# Interface edits in an antibody Fv directed at ThiS

The starting design is an antibody Fv whose heavy chain (HC) and light chain (LC) sit together over strands and adjoining loops of the sulfur carrier protein ThiS from a Bdellovibrionales bacterium. All structures and binding effects described here are computed, and none is measured.

Target sequence: MRVVVNGEPREAPPHVSLLDLLRTLDMEKPYIAVCVNMSCVPKFQFESFELQENDEIEILVPYQGG

Starting design: VH: QVQLVQSGAEVKKPGSSVKVSCKASGGSISDGFLSWVRQAPGQGLEWMGWILPAYGIVNYAQKFQGRVIITADESSNTAYMELNSLKSEDTAVYYCAKERVRVGDEDRLATALYLDIWGQGTMVTVSS VL: DIVLTQTPLSLPVSLGDQASISCRSSQSLLSSNGNTYFHWYLQKPGQSPKLLIYKVSNRFSGVPDRFSGSGSGTDFTLKISRVEAEDLGVYFCSQALTLKSQTFGAGTKLELK

In silico complex, binder last:
């Protein structure tokens, strides 16, 4: 199925969890925020969150400068 | 109702820095996204970035990357925007603004990134 | 960056006139999820901006029903059915296609003839 991650189209397994997508991207890291369709998902829901076709996923990481 | 009150006007020399404060009342500074937007005299609005304080995450517009620092202090319920290496082109009114928090089903933070709560603005004048 | 082009830049009116303001995006604002995060603001002289319309067509709380928004993709319109004195000021469109990039149009000044 097709999803969009940080503005880039990507193929993902049907019914993949948000946690499994993050693992595939090597983005299962502390101190991230993830929003799906402009709704930010708390970390304890990542494993149970089932992604859908054309979901818009924004992975937000801490600023590393400053 | 959440209200945002900003620090007073400032006059700065080129090459210096400014730090504008934005204190929340009637709600927490850490609830949702808080954005900074500026407006040069007679000009339009320019988004500078946002902070998501509950996650410790900031995001800056590319134009300001490397010159702007956005922070929040939960103990004082105050956000800050610091702009470094000031130029005359940085003369503007600086606003903090946020979306009123809406918690969707299953405790998810819903956002449309519209700005319905605005501070009163802080005039920063950069002149020699 | 996504550029929003507003027309006209200045719109002289008489009170009671219908007014129409256009905003065109340099690329489609339709998200993959079917939503469009496009908003309208009014800034009255000496004041902070105020939200009028969110997500293309939804009037924000307290906004009179003489204001309406429409459009899709790249072309959006704000209409005022009968201009009142309190409606004068500068109107800005904005977009938030992603959480990481937001832009505003240059503004349309609604002013008396």
């Amino acid at each position: 199925m097709r999803v969009v991650v940080n503005g880039e189209p990507r193929e993902a397994p049907p019914h993949v969890s948000l946690l499994d997508l993050l693992r595939t991207l090597d983005m299962e890291k502390p101190y991230i925020a993830v929003c799906v369709n402009m709704s930010c998902v708390p970390k304890f829901q990542f494993e149970s969150f089932e992604l859908q076709e054309n979901d818009e996923i924004e992975i937000l990481v801490p600023y590393q400068g400053g | 109702q959440v209200q945002l009150v900003q620090s007073g006007a400032e006059v700065k020399k080129p090459g210096s820095s400014v730090k504008v404060s934005c204190k929340a009342s009637g709600g927490s500074i850490s609830d949702g996204f808080l954005s900074w937007v500026r407006q040069a005299p007679g000009q339009g609005l320019e988004w500078m970035g946002w902070i998501l304080p509950a996650y410790g995450i900031v995001n800056y517009a590319q134009k300001f990357q490397g010159r702007v620092i956005i922070t929040a202090d939960e103990s004082s319920n105050t956000a800050y925007m610091e702009l470094n290496s000031l130029k005359s082109e940085d003369t503007a009114v600086y606003y903090c603004a946020k979306e009123r928090v809406r918690v969707g089903d299953e405790d998810r933070l819903a956002t449309a990134l519209y700005l319905d709560i605005w501070g009163q603005g802080t005039m920063v004048t950069v002149s020699s | 960056d996504i550029v929003l082009t507003q027309t006209p830049l200045s719109l002289p009116v008489s009170l009671g006139d219908q007014a129409s303001i256009s905003c065109r995006s340099s690329q489609s604002l339709l998200s993959s999820n079917g939503n469009t995060y496009f908003h309208w603001y009014l800034q009255k002289p000496g004041q902070s901006p105020k939200l009028l319309i969110y997500k293309v067509s939804n009037r924000f709380s307290g906004v009179p029903d003489r204001f309406s928004g429409s459009g899709s993709g790249t072309d959006f319109t704000l209409k005022i059915s009968r201009v009142e004195a309190e409606d004068l000021g500068v109107y800005f469109c904005s977009q938030a296609l992603t959480l990481k990039s937001q832009t505003f149009g240059a503004g349309t000044k609604l002013e008396l003839k």

Numbering is sequential along each chain, and residues without an HC or LC label belong to the target. HC Trp50, HC Tyr55 and HC Ile57 cover a nonpolar patch comprising Ile32, Ala33, Leu60 and Val61, while the third HC loop forms backbone hydrogen bonds with Met38 and Cys40. LC Leu99 lies against Cys35, Met38, Glu58 and Leu60, and the first LC loop hydrogen-bonds to Asn37, Asn54 and Glu56.

Each mutant is compared with the parent sequence, meaning the best design up to that point.

## 1. HC Ile57 to Asn and LC Ser32 to Asp

This mutant is far inferior by the score, and the starting design remains the parent sequence. HC Ile57 originally rests on the nonpolar patch, and LC Ser32 hydrogen-bonds to Glu56 and the Asn54 backbone. The mutant cannot be placed reliably on the target. An amide on the patch and a carboxylate beside Glu56 are both plausible liabilities.

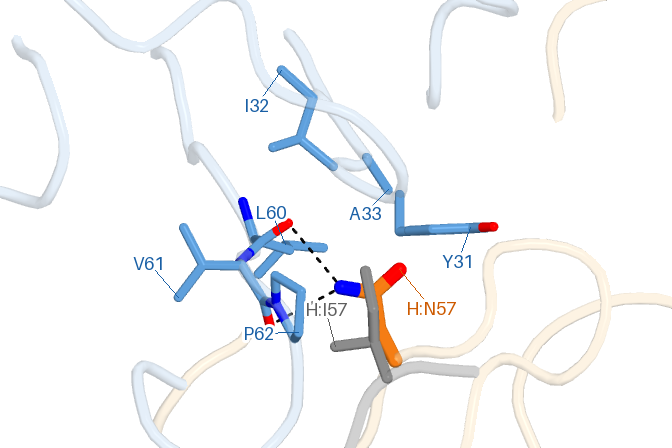
HC Ile57 to Asn, with the old side chain in gray, the new one in orange, and target residues including Ile32, Ala33 and Leu60 in blue. Throughout, dashed lines are the polar contacts of just the one model drawn; the discussion ignores those that don't recur across predictions.

## 2. HC Asp107 to Ile and HC Leu109 to Tyr

The mutant is expected to be a stronger binder, and both edits are carried forward. Whereas HC Asp107 only grazes Pro42, isoleucine packs against Phe44, a suitable partner for a hydrocarbon side chain. HC Tyr109 lies on Pro42 and hydrogen-bonds to Gln45, and the backbone bond with Cys40 passes from HC Leu109 to HC Ala110.

HC Arg108 loses its contacts with Val41, Gln45 and Phe49, but HC Phe33 reaches Leu60 and HC Tyr55 reaches Ile32. The added nonpolar packing may explain the gain, although neither edit can be credited alone.

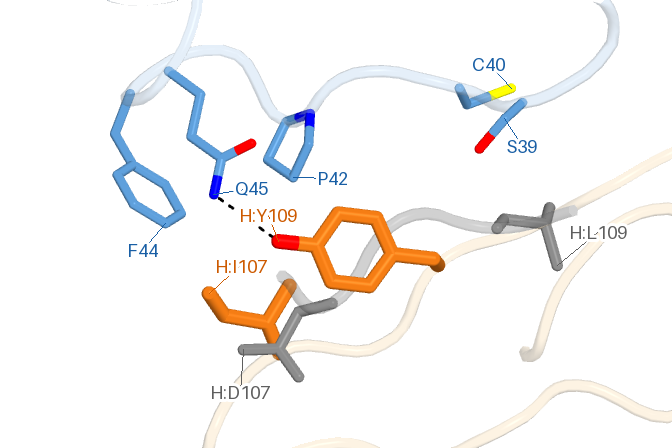
HC Asp107 to Ile and HC Leu109 to Tyr, with target Cys40, Pro42, Phe44 and Gln45.

## 3. HC Asp105 to Gly and LC Lys100 to Tyr

By the score, this mutant is comparable to the parent sequence, which is retained. Neither residue at HC position 105 engages the target steadily. LC Lys100 only brushes Glu58 in this parent sequence, whereas tyrosine hydrogen-bonds to it and packs against both Glu58 and Leu60. However, LC Leu99 loses its Cys35 contact and its backbone bond to Glu58, so gains and losses may cancel.

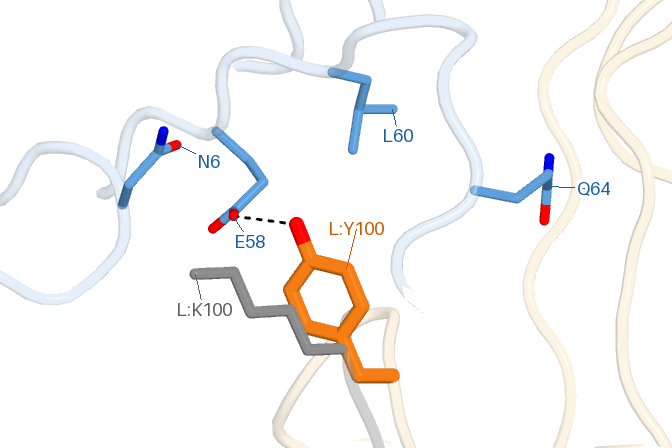
LC Lys100 to Tyr, with target Glu58 and Leu60.

## 4. HC Ala110 to Tyr and LC Leu99 to Ile

Together these edits give a mutant that is superior by the score and becomes the parent sequence. HC Tyr110 keeps alanine's backbone bond and packing with Cys40. LC Ile99 touches Cys35, Met38, Glu58 and Leu60 as leucine does, but lacks the backbone bond to Glu58. A closer steric fit is possible, though the contacts themselves do not explain the improvement.

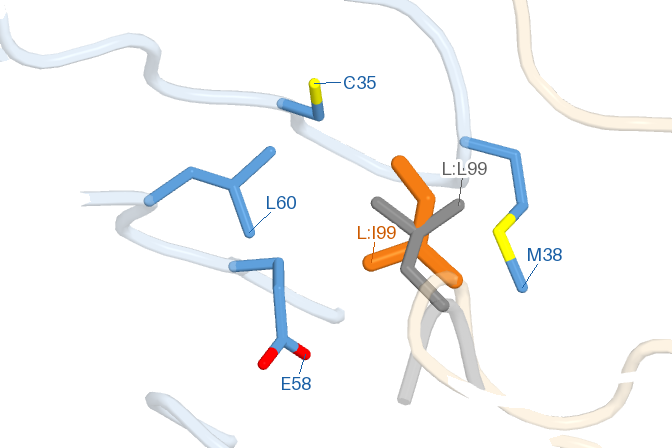
LC Leu99 to Ile, with target Cys35, Met38, Glu58 and Leu60.

## 5. HC Ile107 to Asp and LC Ser31 to His

A much weaker binder is expected, and neither edit is kept. Restoring aspartate removes the packing against Phe44, and the Cys40 backbone bond slips from HC Tyr110 back to HC Tyr109. LC His31 touches Asn37, Met38 and Glu56 but lacks serine's hydrogen bond to Glu56. The cost could arise in either loop.

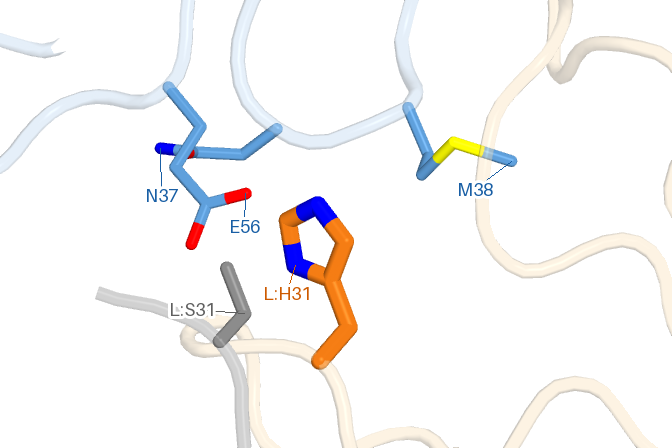
LC Ser31 to His, with target Asn37, Met38 and Glu56.

## 6. LC Tyr37 to Lys and LC Ile99 to Asn

The result is far inferior by the score and is set aside. Both original residues lean on Met38, and LC Ile99 also covers Cys35, Glu58 and Leu60. No dependable binding geometry emerges for the mutant, but charged or polar groups are probably poor partners for the methionine side chain.

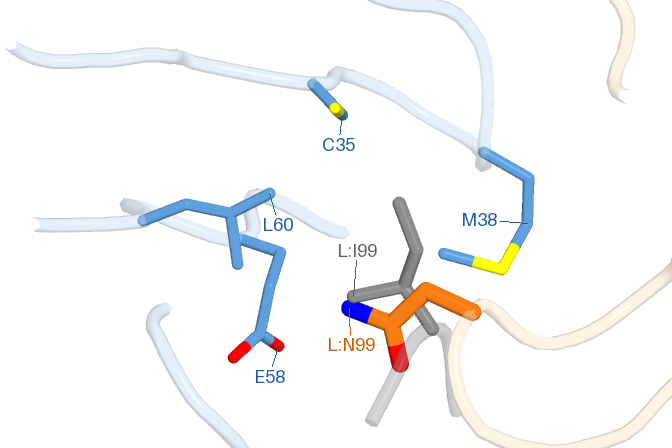
LC Ile99 to Asn, with target Cys35, Met38, Glu58 and Leu60.

## 7. LC Asn33 to Ile and LC Ile99 to His

This mutant is expected to be a much weaker binder, so the parent sequence stands. LC Ile33 still touches Asn37 but lacks asparagine's hydrogen bonds to Asn37 and Asn54. LC His99 gains hydrogen bonds to Glu58 while giving up Leu60, and HC Ala112 loses its backbone bond with Met38. The new polar contacts apparently do not repay these losses.

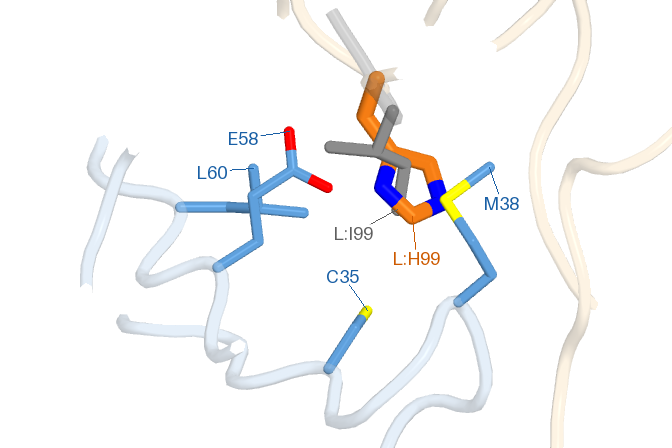
LC Ile99 to His, with target Cys35, Met38, Glu58 and Leu60.

## 8. HC Tyr110 to Asn and LC Ile99 to Asn

By the score, the double asparagine mutant is far inferior, and it is discarded. In the parent sequence, HC Tyr110 covers Cys40 and LC Ile99 covers the surface around Cys35. The mutant's placement is uncertain, but small polar amides would plausibly pack less well at both sites.

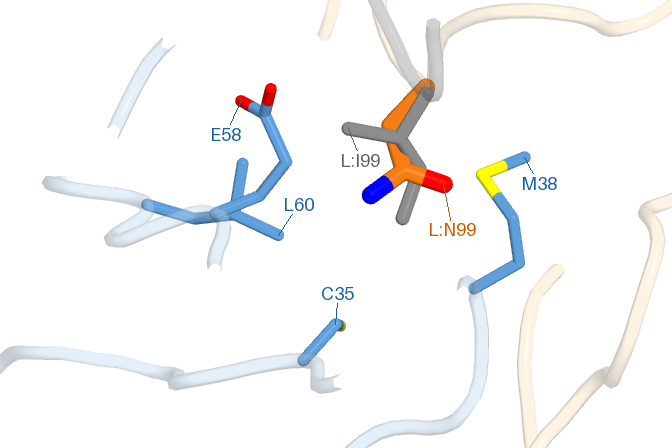
LC Ile99 to Asn, shown beside target Cys35, Met38, Glu58 and Leu60.

## 9. HC Phe33 to Tyr and HC Asn59 to Trp

These edits are expected to give a much weaker binder and are not adopted. HC Phe33 contacts Cys40 and Leu60, whereas HC Asn59 has no persistent target contact. The modelled complex is too uncertain to show new contacts. The added hydroxyl may be unwelcome in nonpolar surroundings, or the bulky indole may crowd its neighbours.

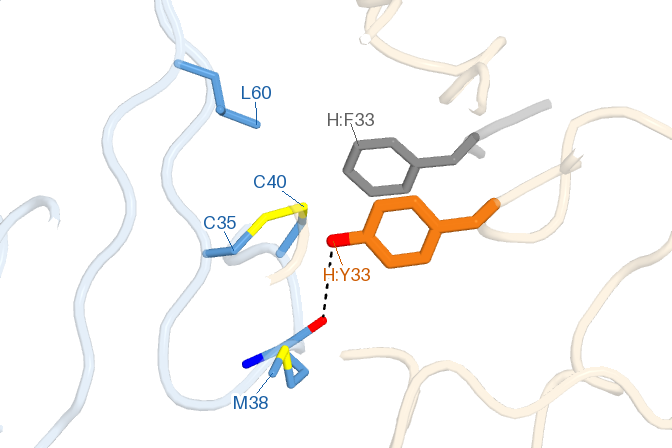
HC Phe33 to Tyr, with target Cys35, Met38, Cys40 and Leu60.

## 10. HC Ile107 to Ala and HC Tyr109 to Phe

The mutant is far inferior by the score and is dropped. Alanine loses the Phe44 contact. HC Phe109, replacing a tyrosine that now only grazes Gln45, takes over the Cys40 backbone bond and packing from HC Tyr110, and HC Arg108 returns to Gln45 and Phe49. The loop thus resembles its starting arrangement. The similar slip in mutant 5 suggests that HC Ile107 helps hold the loop in register.

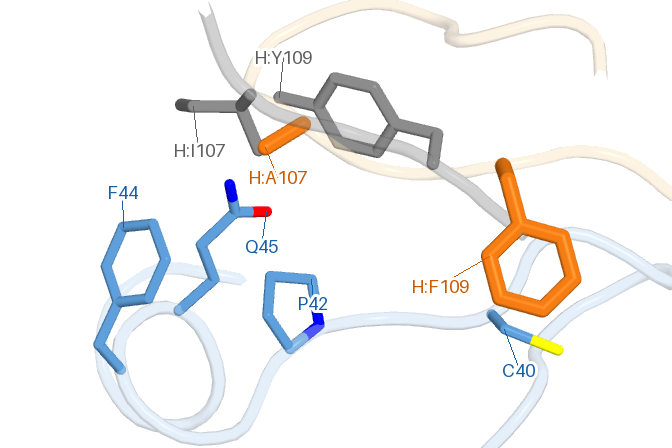
HC Ile107 to Ala and HC Tyr109 to Phe, with target Cys40, Pro42, Phe44 and Gln45.

## 11. HC Thr111 to Met and LC Thr98 to Trp

Here a much weaker binder is expected, leaving the parent sequence unchanged. HC Thr111 rests on Ser39, whereas methionine packs against Cys40 and forms a backbone bond with Met38. LC Trp98 reaches Gly7, where threonine merely skims Met38. HC Tyr110 and HC Ala112 lose their backbone bonds to the target, and HC Tyr109 pairs with Cys40. The larger side chains may push the loop out of register.

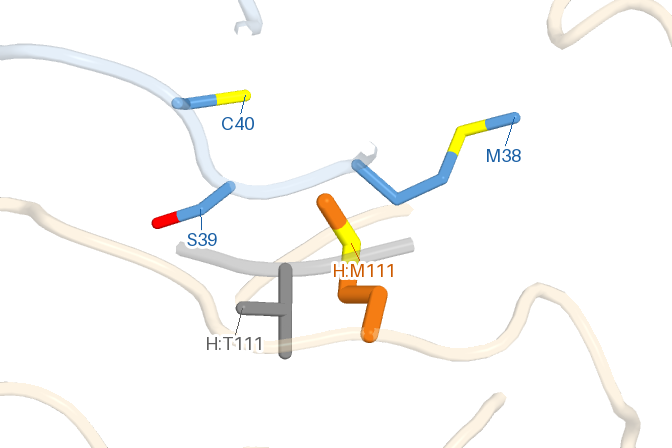
HC Thr111 to Met, with target Met38, Ser39 and Cys40.

## 12. HC Tyr110 to His and LC Lys100 to Ala

This combination is far inferior by the score and is not retained. Histidine keeps only marginal contact with Cys40, without tyrosine's backbone bond. In this parent sequence LC Lys100 forms a salt bridge with Glu58 and lies against Leu60, and the short, uncharged alanine does neither. Both losses could contribute.

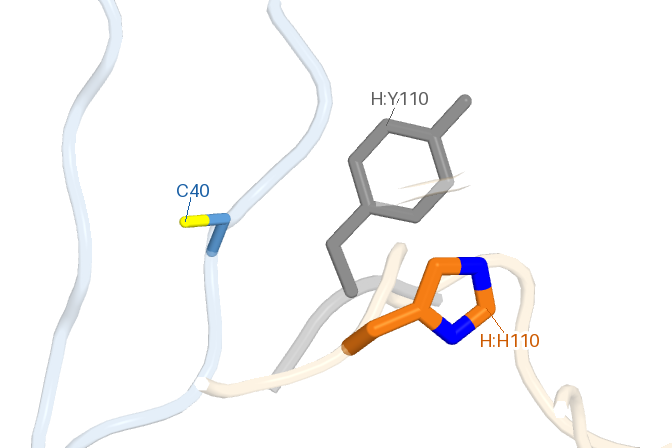
HC Tyr110 to His, with target Cys40.

## 13. LC Thr98 to Ile and LC Ile99 to Leu

The mutant is expected to be a much weaker binder and is rejected. LC Thr98 scarcely meets Met38, while LC Ile99 sits among Cys35, Met38, Glu58 and Leu60. No reliable complex is obtained, so contacts cannot explain the decline. Leucine is accommodated in earlier designs, which casts suspicion on LC Ile98 without isolating its effect.

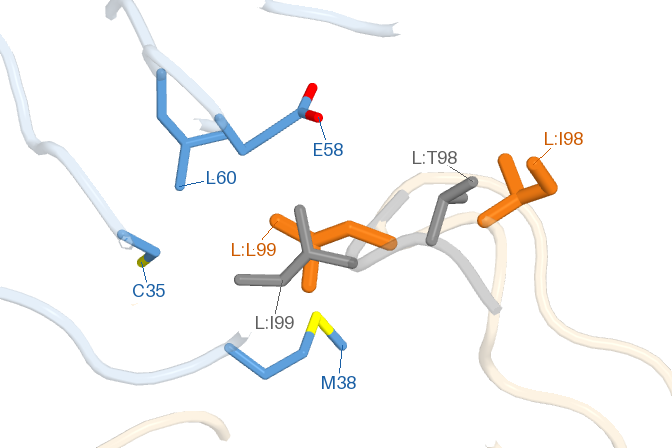
LC Thr98 to Ile and LC Ile99 to Leu, with target Cys35, Met38, Glu58 and Leu60.

## 14. HC Tyr110 to Met and LC Ser31 to Arg

By the score this mutant is inferior, and the parent sequence is kept. Methionine preserves the backbone bond and packing with Cys40. Arginine replaces serine's hydrogen bond to Glu56 with a salt bridge, but LC Asn33 loses its backbone bond with Asn54. That loss, or removal of the aromatic ring, may outweigh the new charge pair.

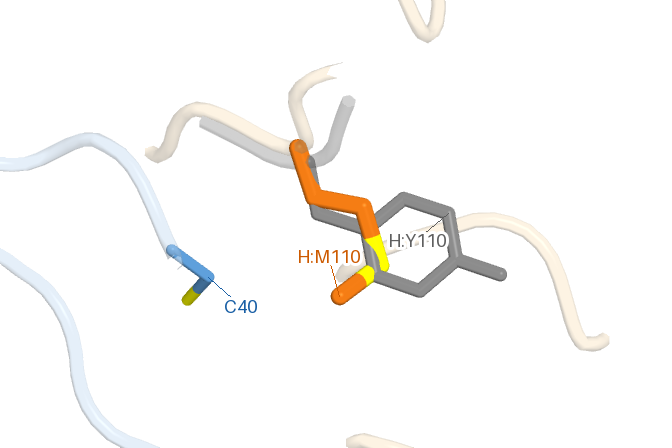
HC Tyr110 to Met, with target Cys40.

## 15. LC Ser31 to Pro and LC Asn33 to Ser

A much weaker binder is expected from this pair, which is not carried forward. The original residues supply hydrogen bonds to Glu56, Asn37 and Asn54, and the mutant has no trustworthy bound arrangement. Proline removes a hydroxyl and constrains the backbone, while serine may be too short to reach Asn37.

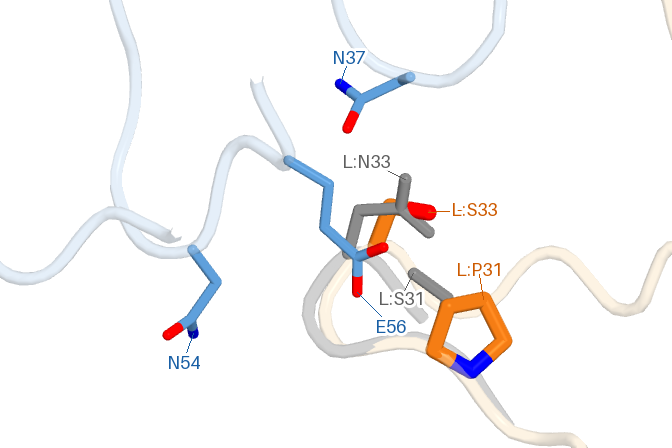
LC Ser31 to Pro and LC Asn33 to Ser, with target Asn37, Asn54 and Glu56.

## 16. HC Ile57 to Lys and HC Tyr109 to Ile

This mutant is far inferior by the score and does not replace the parent sequence. HC Ile57 lies against Leu60, Val61 and Pro62, while HC Tyr109 makes little contact. The new contacts cannot be established, but a charge on this nonpolar surface is a likely cost, consistent with the asparagine in mutant 1.

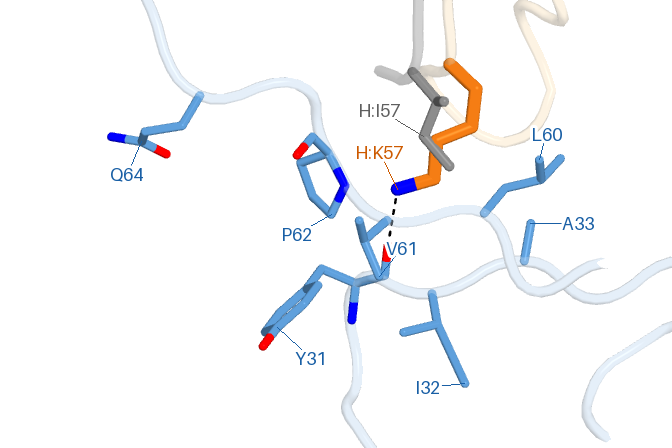
HC Ile57 to Lys, with target residues including Leu60, Val61 and Pro62.

## The resulting design and the target's preferences

Mutant 4 is the best design overall and is expected to be a much stronger binder than the start. It carries HC Asp107 to Ile, HC Leu109 to Tyr, HC Ala110 to Tyr and LC Leu99 to Ile, and its interface is predicted with confidence.

Final design: VH: QVQLVQSGAEVKKPGSSVKVSCKASGGSISDGFLSWVRQAPGQGLEWMGWILPAYGIVNYAQKFQGRVIITADESSNTAYMELNSLKSEDTAVYYCAKERVRVGDEIRYYTALYLDIWGQGTMVTVSS VL: DIVLTQTPLSLPVSLGDQASISCRSSQSLLSSNGNTYFHWYLQKPGQSPKLLIYKVSNRFSGVPDRFSGSGSGTDFTLKISRVEAEDLGVYFCSQALTIKSQTFGAGTKLELK

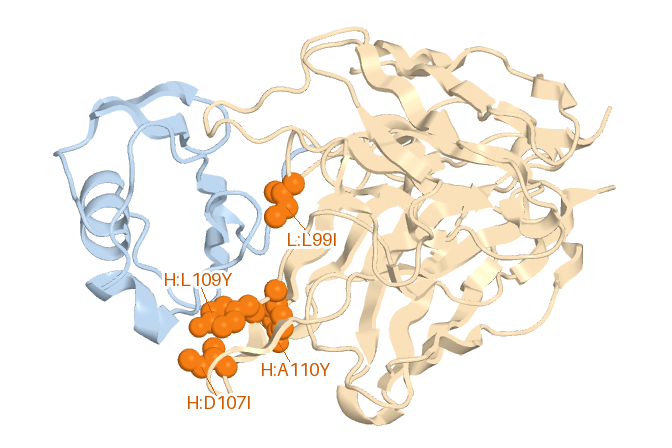
The whole final complex, with the target in pale blue, the binder in pale orange and side chains that differ from the start as orange spheres.

Because every mutant carries paired edits, preferences at single positions remain inferences. The predictions favor a nonpolar centre, with HC Phe33, HC Trp50, HC Ile57, LC Tyr37 and LC Ile99 covering the surface around Met38 and Leu60. They also favor a hydrophobic HC Ile107 against Phe44, alongside HC Tyr109, in a loop that pairs the backbone of HC Tyr110 with Cys40 and that of HC Ala112 with Met38. At the polar rim, they favor compact hydrogen-bonding residues at LC positions 31 to 33, facing Asn37, Asn54 and Glu56, and a side chain at LC position 100 able to reach and bond with Glu58, such as lysine or tyrosine.

The predictions disfavor polar or charged replacements in the nonpolar centre, larger residues at LC position 98, and edits that shift the third HC loop or sacrifice the rim's hydrogen bonds, even when new contacts appear elsewhere.